The surface covered by this antibody Fv was mostly helical: a short turn between helices, with acidic and hydrophobic side chains close together. It belonged to our target, a MerR family transcriptional regulator from Bacteroidota.

The target sequence: MDIAELPPEKLYFSIGEVAEMLAINQSNIRYWEKEFDFLQPKKNKKGNRMYTRKDLENVRLIFHLTKEKGYTIEGAKKVLSDKRADAEKIAEVSARLKRIRAELIALKDSI

The starting design: VH: QVQLVQSGAEVKKPGASVKVSCKAFGYTFTTRVIHWVRQAPGQGLEWVGWITTFFGLINYAQKFQGRVTMTRDTSISTAYMELSRLRSDDTAVYYCARGKGDPYIFAIWGQGTMVTVSS VL: DIQMTQSPSSVSASVGDRVTIACRASESISNYLNWYQQRPGKAPQLLIYAASNLQSGVPSRFSGSGSGTDFTLTINSLQPEDFATYYCQQAYGSPVTFGGGTKLEIK

Predicted starting complex, target first:
Amino acid sequence: MDIAELPPEKLYFSIGEVAEMLAINQSNIRYWEKEFDFLQPKKNKKGNRMYTRKDLENVRLIFHLTKEKGYTIEGAKKVLSDKRADAEKIAEVSARLKRIRAELIALKDSI
Amino acid sequence: QVQLVQSGAEVKKPGASVKVSCKAFGYTFTTRVIHWVRQAPGQGLEWVGWITTFFGLINYAQKFQGRVTMTRDTSISTAYMELSRLRSDDTAVYYCARGKGDPYIFAIWGQGTMVTVSS
Amino acid sequence: DIQMTQSPSSVSASVGDRVTIACRASESISNYLNWYQQRPGKAPQLLIYAASNLQSGVPSRFSGSGSGTDFTLTINSLQPEDFATYYCQQAYGSPVTFGGGTKLEIK
């Protein structure tokens, strides 16, 4: 076990790390995996979830809609998949994704 | 060795502010939550709030809303709690604590910072 | 907010005794309940998490049980180093709340 080696970039996050980045229970994240098709992190041989940076973006987006904007799970699903999506809502989600990606880039550079 | 090291004791007058620091060692600071918990002399534990270190999300106990500000500086792996408009009943030891895979299991605690508010 | 009620507030016991401490939540918190030990002048230390799991390095004479609203910390065969104050804490979410503490004194 060699922690002194040069990991140039953290590639995967555990469910515990994701939970602590958002201060939510791991069960809440597992529930979101069941509710949102686009949130399907891979699992390692032991069955432990391996969240990529993209998966973290997706979790952060769900957190934004449900915890910051107050949408119900069903409301969040509708916003993300509505055939007649409100242009303002679509622009808001796009702008938020850009900010989330910028935050993740900053984390990569600080590691 | 994982640890949280806090700034030293402070003596303040009523109406002043105090800023306590909590520096992390031995783990990746940006993937954890930091909680602040205080304890008045001879009293129990009282949660003040949390800050997530990567996103900088905050949540304050209602009692402290408007008087507390939690920040962090990821470049030096340090979290801060600032409490303003101090009163004598803010006299307490202030602890920082960290989660362990669950944000609400406080597995690692700082040594505490005594803040005394007196005239 | 989830209120945590802890009893008794203090207990006197002898080395070798069995002591139980109760903690009640005002609403169901499943098994999201932690126990901490605090020696005088020291920071709290995690003892038990998720109601019944011993933290690494904690002696097996400590055990926790319960789920929902009612939880118990048990210390079997009390040792001199166990005289401290014990706190329960709900880990269900924000705002975080603690029990009022149980001071365990030797006598």
């Amino acid at each position: 076990m060699d922690i002194a080696e040069l990991p140039p970039e953290k590639l995967y996050f555990s469910i515990g790390e994701v939970a602590e980045m958002l201060a939510i229970n791991q069960s809440n994240i597992r529930y979101w995996e069941k509710e949102f098709d686009f949130l399907q992190p891979k699992k390692n041989k032991k069955g432990n979830r391996m969240y990529t940076r993209k998966d973290l973006e997706n979790v952060r987006l769900i957190f934004h809609l449900t915890k910051e904007k107050g949408y119900t799970i069903e409301g969040a699903k509708k916003v993300l998949s509505d055939k007649r999506a409100d242009a303002e809502k679509i622009a808001e989600v796009s702008a938020r994704l850009k900010r989330i990606r910028a935050e993740l880039i900053a984390l990569k550079d600080s590691i | 060795q994982v640890q949280l090291v806090q700034s030293g004791a402070e003596v303040k007058k009523p109406g002043a502010s105090v800023k306590v620091s909590c520096k992390a060692f031995g783990y990746t600071f940006t993937t954890r939550v930091i909680h602040w918990v205080r304890q008045a002399p001879g009293q129990g534990l009282e949660w003040v709030g949390w800050i997530t270190t990567f996103f900088g999300l905050i949540n304050y106990a209602q009692k402290f809303q408007g008087r507390v500000t939690m920040t962090r500086d990821t470049s030096i792996s340090t979290a801060y709690m600032e409490l303003s408009r101090l009163r004598s009943d803010d006299t307490a030891v202030y602890y920082c604590a960290r989660g362990k895979g669950d944000p609400y299991i406080f597995a690692i605690w700082g040594q505490g910072t005594m803040v005394t508010v007196s005239s | 907010d989830i209120q945590m009620t802890q009893s008794p507030s203090s207990v006197s016991a002898s080395v070798g005794d069995r002591v139980t401490i109760a903690c009640r939540a005002s609403e169901s918190i499943s098994n999201y309940l932690n126990w901490y030990q605090q020696r005088p002048g020291k920071a709290p230390q995690l003892l038990i998490y998720a109601a019944s799991n011993l933290q690494s390095g904690v002696p097996s004479r400590f055990s926790g049980s319960g789920s929902g609203t009612d939880f118990t910390l048990t210390i079997n065969s009390l040792q001199p180093e166990d005289f401290a104050t014990y706190y329960c804490q709900q880990a269900y979410g924000s705002p975080v709340t603690f029990g009022g503490g149980t001071k365990l004194e030797i006598k």

Every structure and binding effect described here came from a prediction model, and none from a laboratory test. Residues were numbered sequentially along each chain. Each candidate was built on, and compared with, the best design so far, which we called the reference.

## Candidate 1: heavy-chain Gly99

Predicted affinity for the heavy-chain p.Gly99Lys variant went down sharply. In the reference, this CDR-H3 glycine only grazed target Glu20. Lysine might have seemed a natural partner for that acid, but the model could no longer place the antibody reliably. The loop probably had no room there for a long side chain.

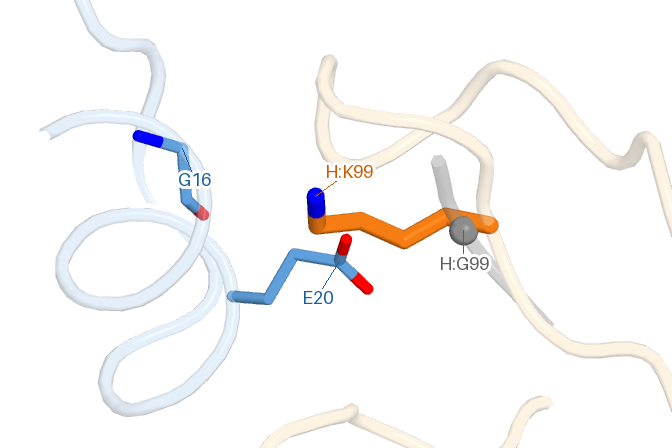
Heavy-chain p.Gly99Lys overlaid on the reference pose, with the old residue in gray, the new in orange, and target Gly16 and Glu20 in blue. In every panel, a dashed line is a polar contact in that particular model; the discussion ignores those that don't recur across predictions.

## Candidate 2: heavy-chain Pro103

Basically, heavy-chain p.Pro103Tyr pushed predicted binding far downward. The CDR-H3 proline had nestled against target Ala19, Glu20, Ala23 and Ile24, and with tyrosine no convincing complex formed. A compact ring that also stiffened the loop plausibly suited this turn better than a bulky aromatic.

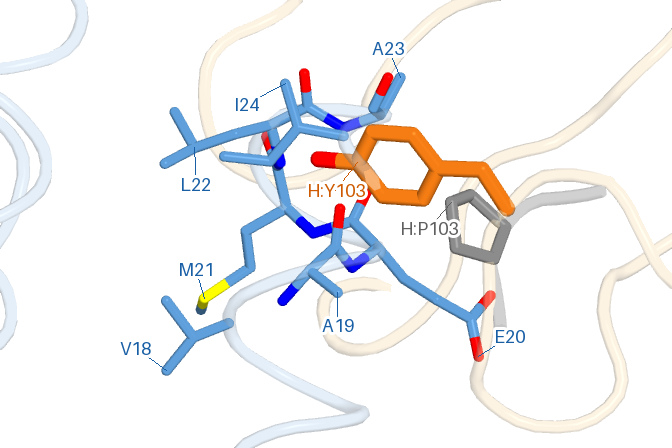
Heavy-chain p.Pro103Tyr on the reference pose, beside target Val18 through Ile24.

## Candidate 3: heavy-chain Trp50

With heavy-chain p.Trp50Phe applied, modelled binding was greatly reduced. This CDR-H2 tryptophan had rested on target Ala23, whereas the variant's placement was uncertain. Alanine offered only a methyl group, so the larger ring may have been needed to reach it or to support the neighboring loops.

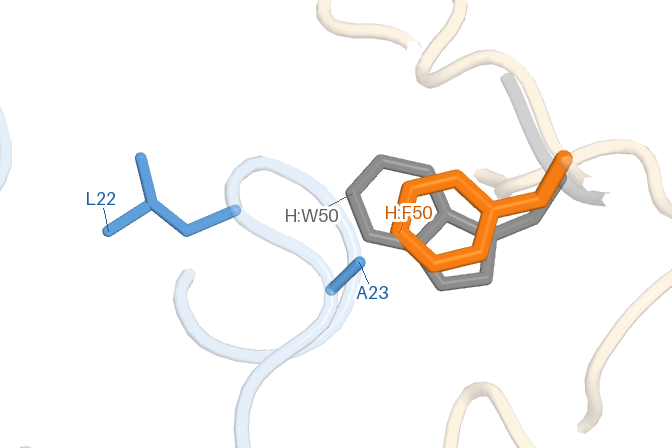
Heavy-chain p.Trp50Phe with target Leu22 and Ala23.

## Candidate 4: heavy-chain Val33

Predicted affinity for the heavy-chain p.Val33Asn variant fell steeply. The CDR-H1 valine had leaned on target Glu20 and hydrogen-bonded to it through its own backbone. Asparagine gave no dependable complex, perhaps because a side chain that branched farther from the backbone fitted this close approach poorly.

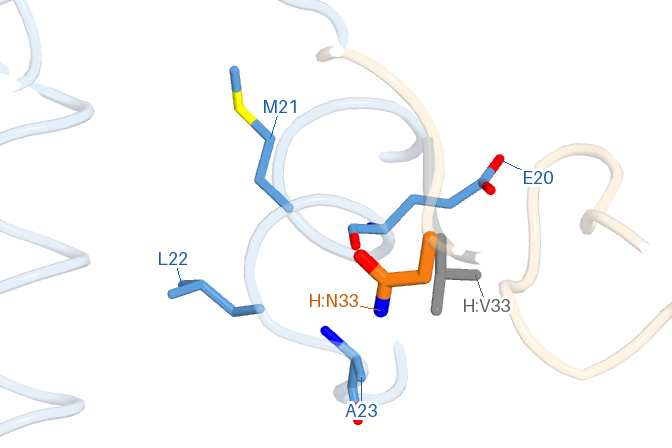
Heavy-chain p.Val33Asn on the reference pose, facing target Glu20 through Ala23.

## Candidate 5: heavy-chain Val33

Heavy-chain p.Val33Thr pushed computed binding upward. Threonine kept the backbone hydrogen bond to target Glu20 and, in place of valine's packing, donated a hydrogen bond to that residue's backbone. The likely advantage was a well-placed hydroxyl on a side chain of nearly the same shape. This candidate became the reference.

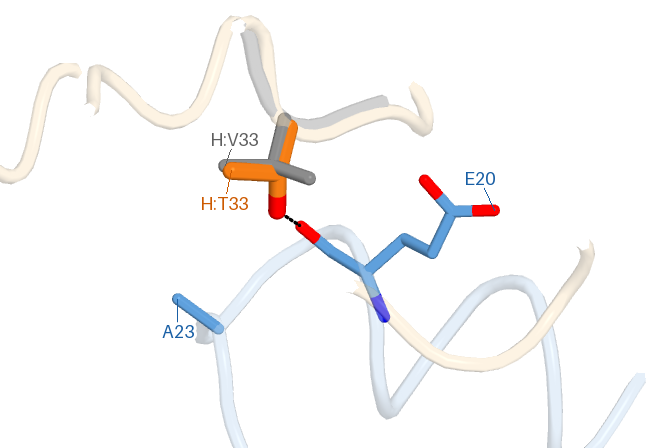
Heavy-chain p.Val33Thr with target Glu20 and Ala23.

## Candidate 6: heavy-chain Tyr104

With heavy-chain p.Tyr104Trp applied, binding was predicted to be much weaker. The CDR-H3 tyrosine had both touched target Ala23 and hydrogen-bonded to its backbone. Tryptophan still touched Ala23 but bonded to target Asn25 instead. Apparently that new bond could not replace the one made by the tyrosine hydroxyl.

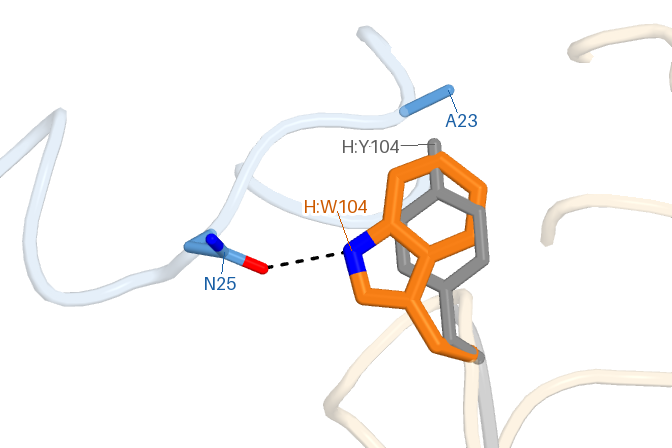
Heavy-chain p.Tyr104Trp near target Ala23 and Asn25, with the reference laid onto the new pose.

## Candidate 7: heavy-chain Phe55

Predicted affinity for the heavy-chain p.Phe55Tyr variant stayed about the same. At this CDR-H2 position, either ring lay against target Met21, Leu22 and Arg60, although tyrosine traded target Leu56 for Ile3. The shared aromatic ring seemed to do the work, and the reference kept phenylalanine.

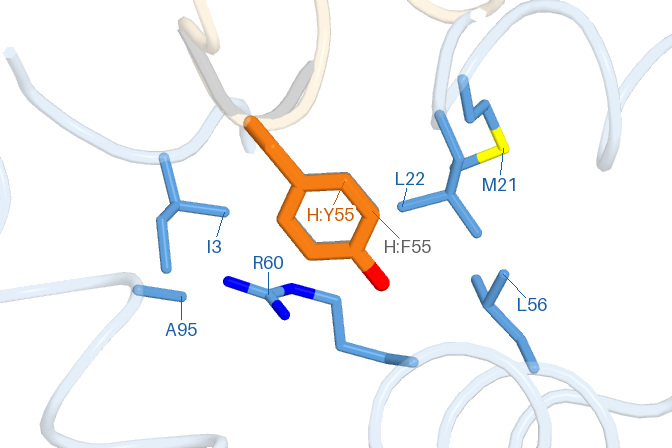
Heavy-chain p.Phe55Tyr among target Ile3, Met21, Leu22, Leu56 and Arg60, with the reference laid onto the new pose.

## Candidate 8: heavy-chain Gly101

In essence, heavy-chain p.Gly101Gln drove modelled binding far downward. The backbone of this CDR-H3 glycine had hydrogen-bonded to target Glu20 and Gln26, and the variant found no trustworthy docking position. Adding a side chain probably crowded the target or changed the bend of the loop.

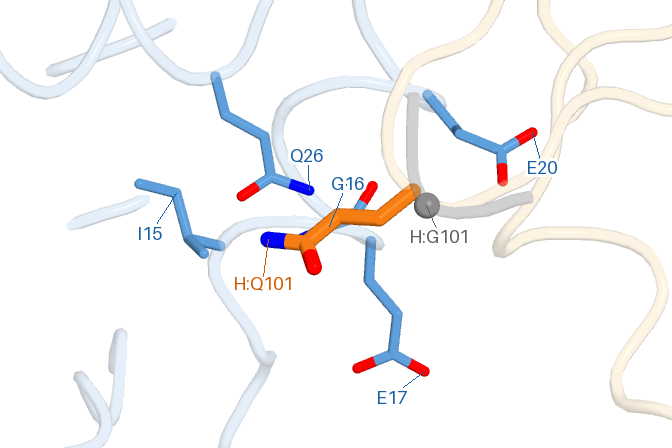
Heavy-chain p.Gly101Gln on the reference pose, near target Gly16, Glu20 and Gln26.

## Candidate 9: heavy-chain Arg32

With heavy-chain p.Arg32Tyr applied, expected binding was severely reduced. The CDR-H1 arginine had lain along target Glu20 and formed a salt bridge with it. Tyrosine left the complex poorly defined, possibly because a neutral, rigid ring offered neither the charge nor the flexible reach of arginine.

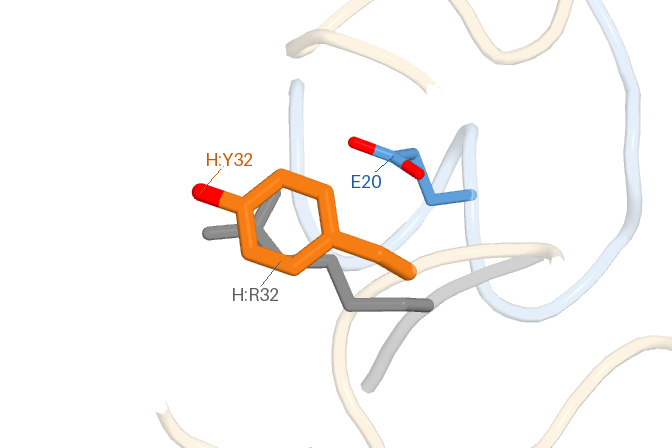
Heavy-chain p.Arg32Tyr on the reference pose, next to target Glu20.

## Candidate 10: heavy-chain Thr52

Predicted affinity for the heavy-chain p.Thr52His variant dropped a long way. This CDR-H2 threonine had fitted against target Met21, Leu22 and Ala23, with a hydrogen bond to the Met21 backbone. No reliable arrangement emerged with histidine, whose ring was probably too large for the space.

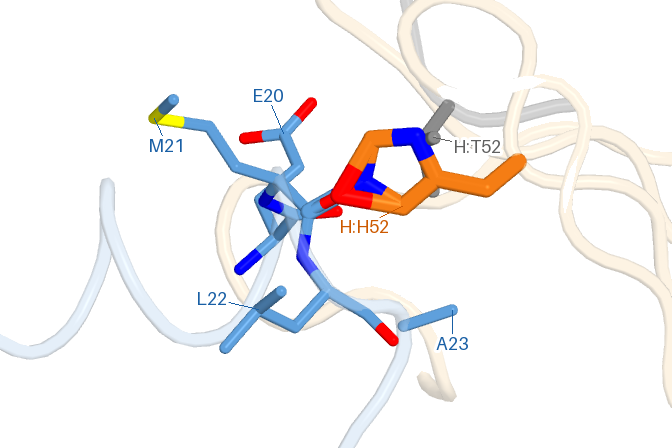
Heavy-chain p.Thr52His with target Glu20 through Ala23.

## Candidate 11: heavy-chain Tyr104

Basically, heavy-chain p.Tyr104Lys sent computed binding sharply downward. Tyrosine's packing and hydrogen bond at target Ala23 gave way to an uncertain complex. Taken with the tryptophan result, this suggested that the site favored a ring and a hydroxyl together.

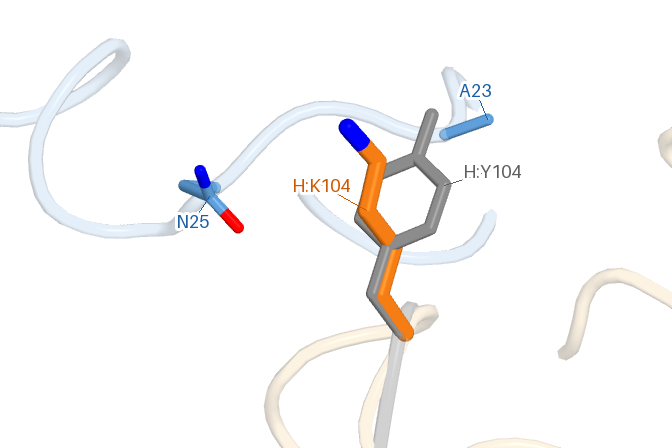
Heavy-chain p.Tyr104Lys on the reference pose, beside target Ala23 and Asn25.

## Candidate 12: heavy-chain Phe54

With heavy-chain p.Phe54Leu applied, predicted binding was greatly diminished. In the reference, this CDR-H2 phenylalanine contacted target Ile3, Ala4, Leu6 and Met21, and its backbone hydrogen-bonded to that of Ala4. Leucine retained only Leu6 and Met21, and a new contact between heavy-chain Thr28 and target Pro7 did not compensate. The broad ring seemed to hold the target's N-terminal segment as a smaller hydrophobic group could not.

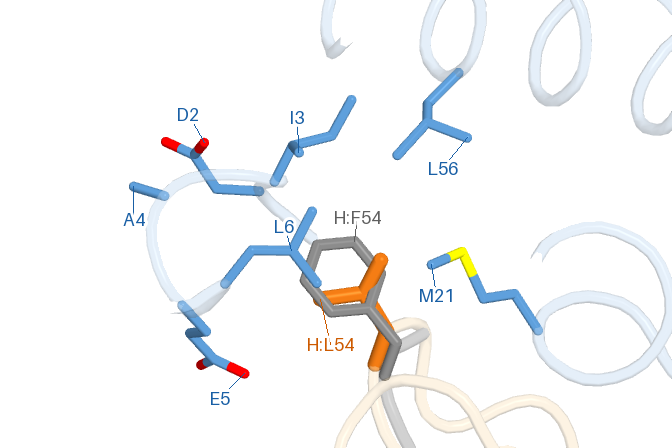
Heavy-chain p.Phe54Leu with target Ile3, Ala4, Leu6 and Met21.

## Candidate 13: heavy-chain Asp102

Predicted affinity for the heavy-chain p.Asp102Glu variant went up. The CDR-H3 aspartate had merely brushed target Glu20, Asn25 and Gln26, whereas glutamate settled against Gln26 and hydrogen-bonded to its backbone. The charge was unchanged, so the extra methylene probably supplied the reach. Target Asn25 also gained packing from light-chain Tyr32 and a hydrogen bond from the backbone of light-chain Ala91. This candidate became the reference.

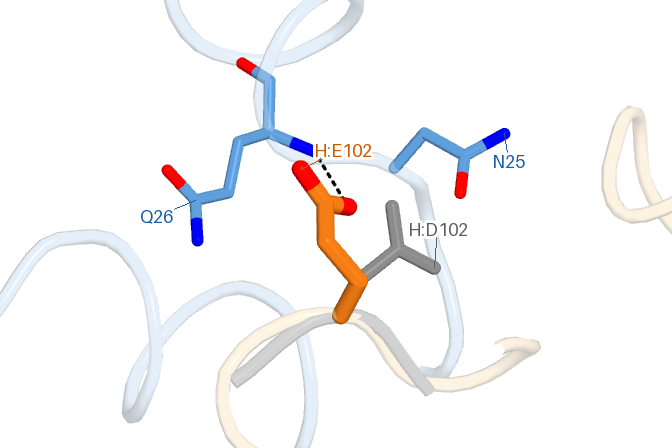
Heavy-chain p.Asp102Glu near target Asn25 and Gln26, with the earlier binder laid onto the new pose.

## Candidate 14: heavy-chain Thr28

Heavy-chain p.Thr28Ile moved modelled binding essentially nowhere. Neither residue made a lasting target contact from this CDR-H1 position, which probably explained the indifference. The reference kept threonine.

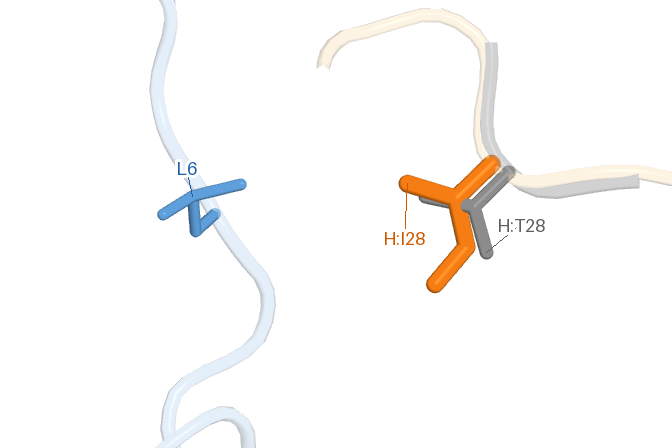
Heavy-chain p.Thr28Ile with target Leu6.

## Candidate 15: heavy-chain Ala107

With heavy-chain p.Ala107Gly applied, predicted binding was roughly maintained. This CDR-H3 position did not consistently touch the target before or after. Heavy-chain Phe55 picked up a contact with target Ile3, without evident benefit, and the substitution was not carried forward.

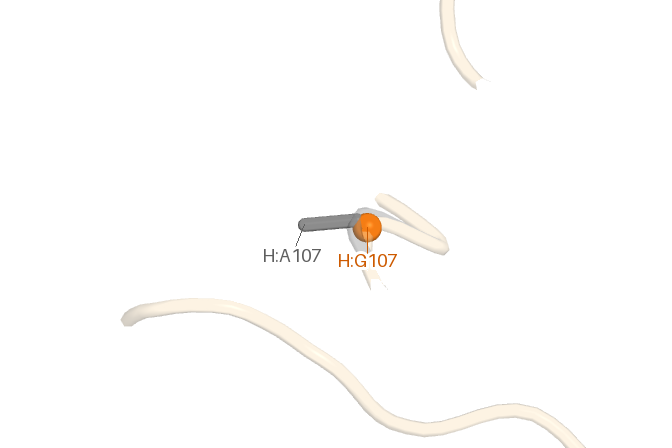
Heavy-chain p.Ala107Gly, with no target residue close enough to draw.

## What the predictions favored

The best design combined heavy-chain p.Val33Thr + p.Asp102Glu. It had a confidently modelled interface and was predicted to bind far better than the start.

Its sequence: VH: QVQLVQSGAEVKKPGASVKVSCKAFGYTFTTRTIHWVRQAPGQGLEWVGWITTFFGLINYAQKFQGRVTMTRDTSISTAYMELSRLRSDDTAVYYCARGKGEPYIFAIWGQGTMVTVSS VL: DIQMTQSPSSVSASVGDRVTIACRASESISNYLNWYQQRPGKAPQLLIYAASNLQSGVPSRFSGSGSGTDFTLTINSLQPEDFATYYCQQAYGSPVTFGGGTKLEIK

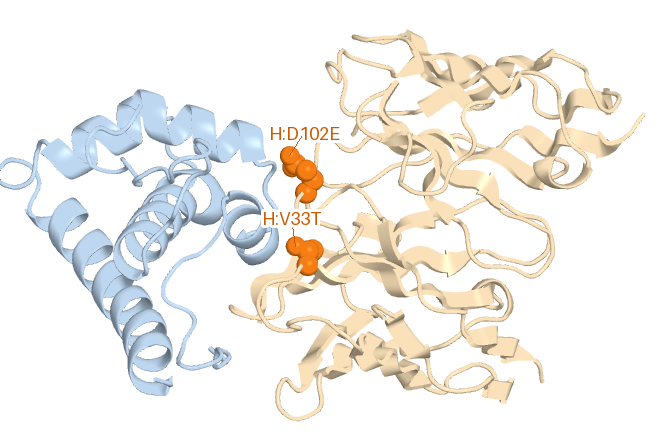
The whole final complex, with the target in pale blue, the binder in pale orange, and heavy-chain p.Val33Thr + p.Asp102Glu as orange spheres.

The predictions favored a close fit to the target from Ala19 to Ser27, especially hydrogen bonds to its exposed backbone. On the heavy chain, that meant a small branched side chain with a hydroxyl at position 33 for target Glu20, glutamate at 102 for target Gln26, and tyrosine at 104 for target Ala23. Light-chain Tyr32, Ala91 and Tyr92 covered target Asn25 and Ser27, though they were never varied.

They also favored broad aromatic rings: heavy-chain Trp50 over target Ala23, and heavy-chain Phe54, with either phenylalanine or tyrosine at 55, around target Met21 and Leu22. Heavy-chain Arg32 looked worth keeping, although its salt bridge was not among the final contacts, which left the reason uncertain.

The changes to avoid in the heavy chain were added bulk at Gly99, Gly101, Pro103 or Thr52, smaller side chains at 50 or 54, asparagine at 33, and loss of the tyrosine at 104. The predicted gains came from modest changes in chemistry or length that brought a hydrogen-bonding group within reach of the target's backbone.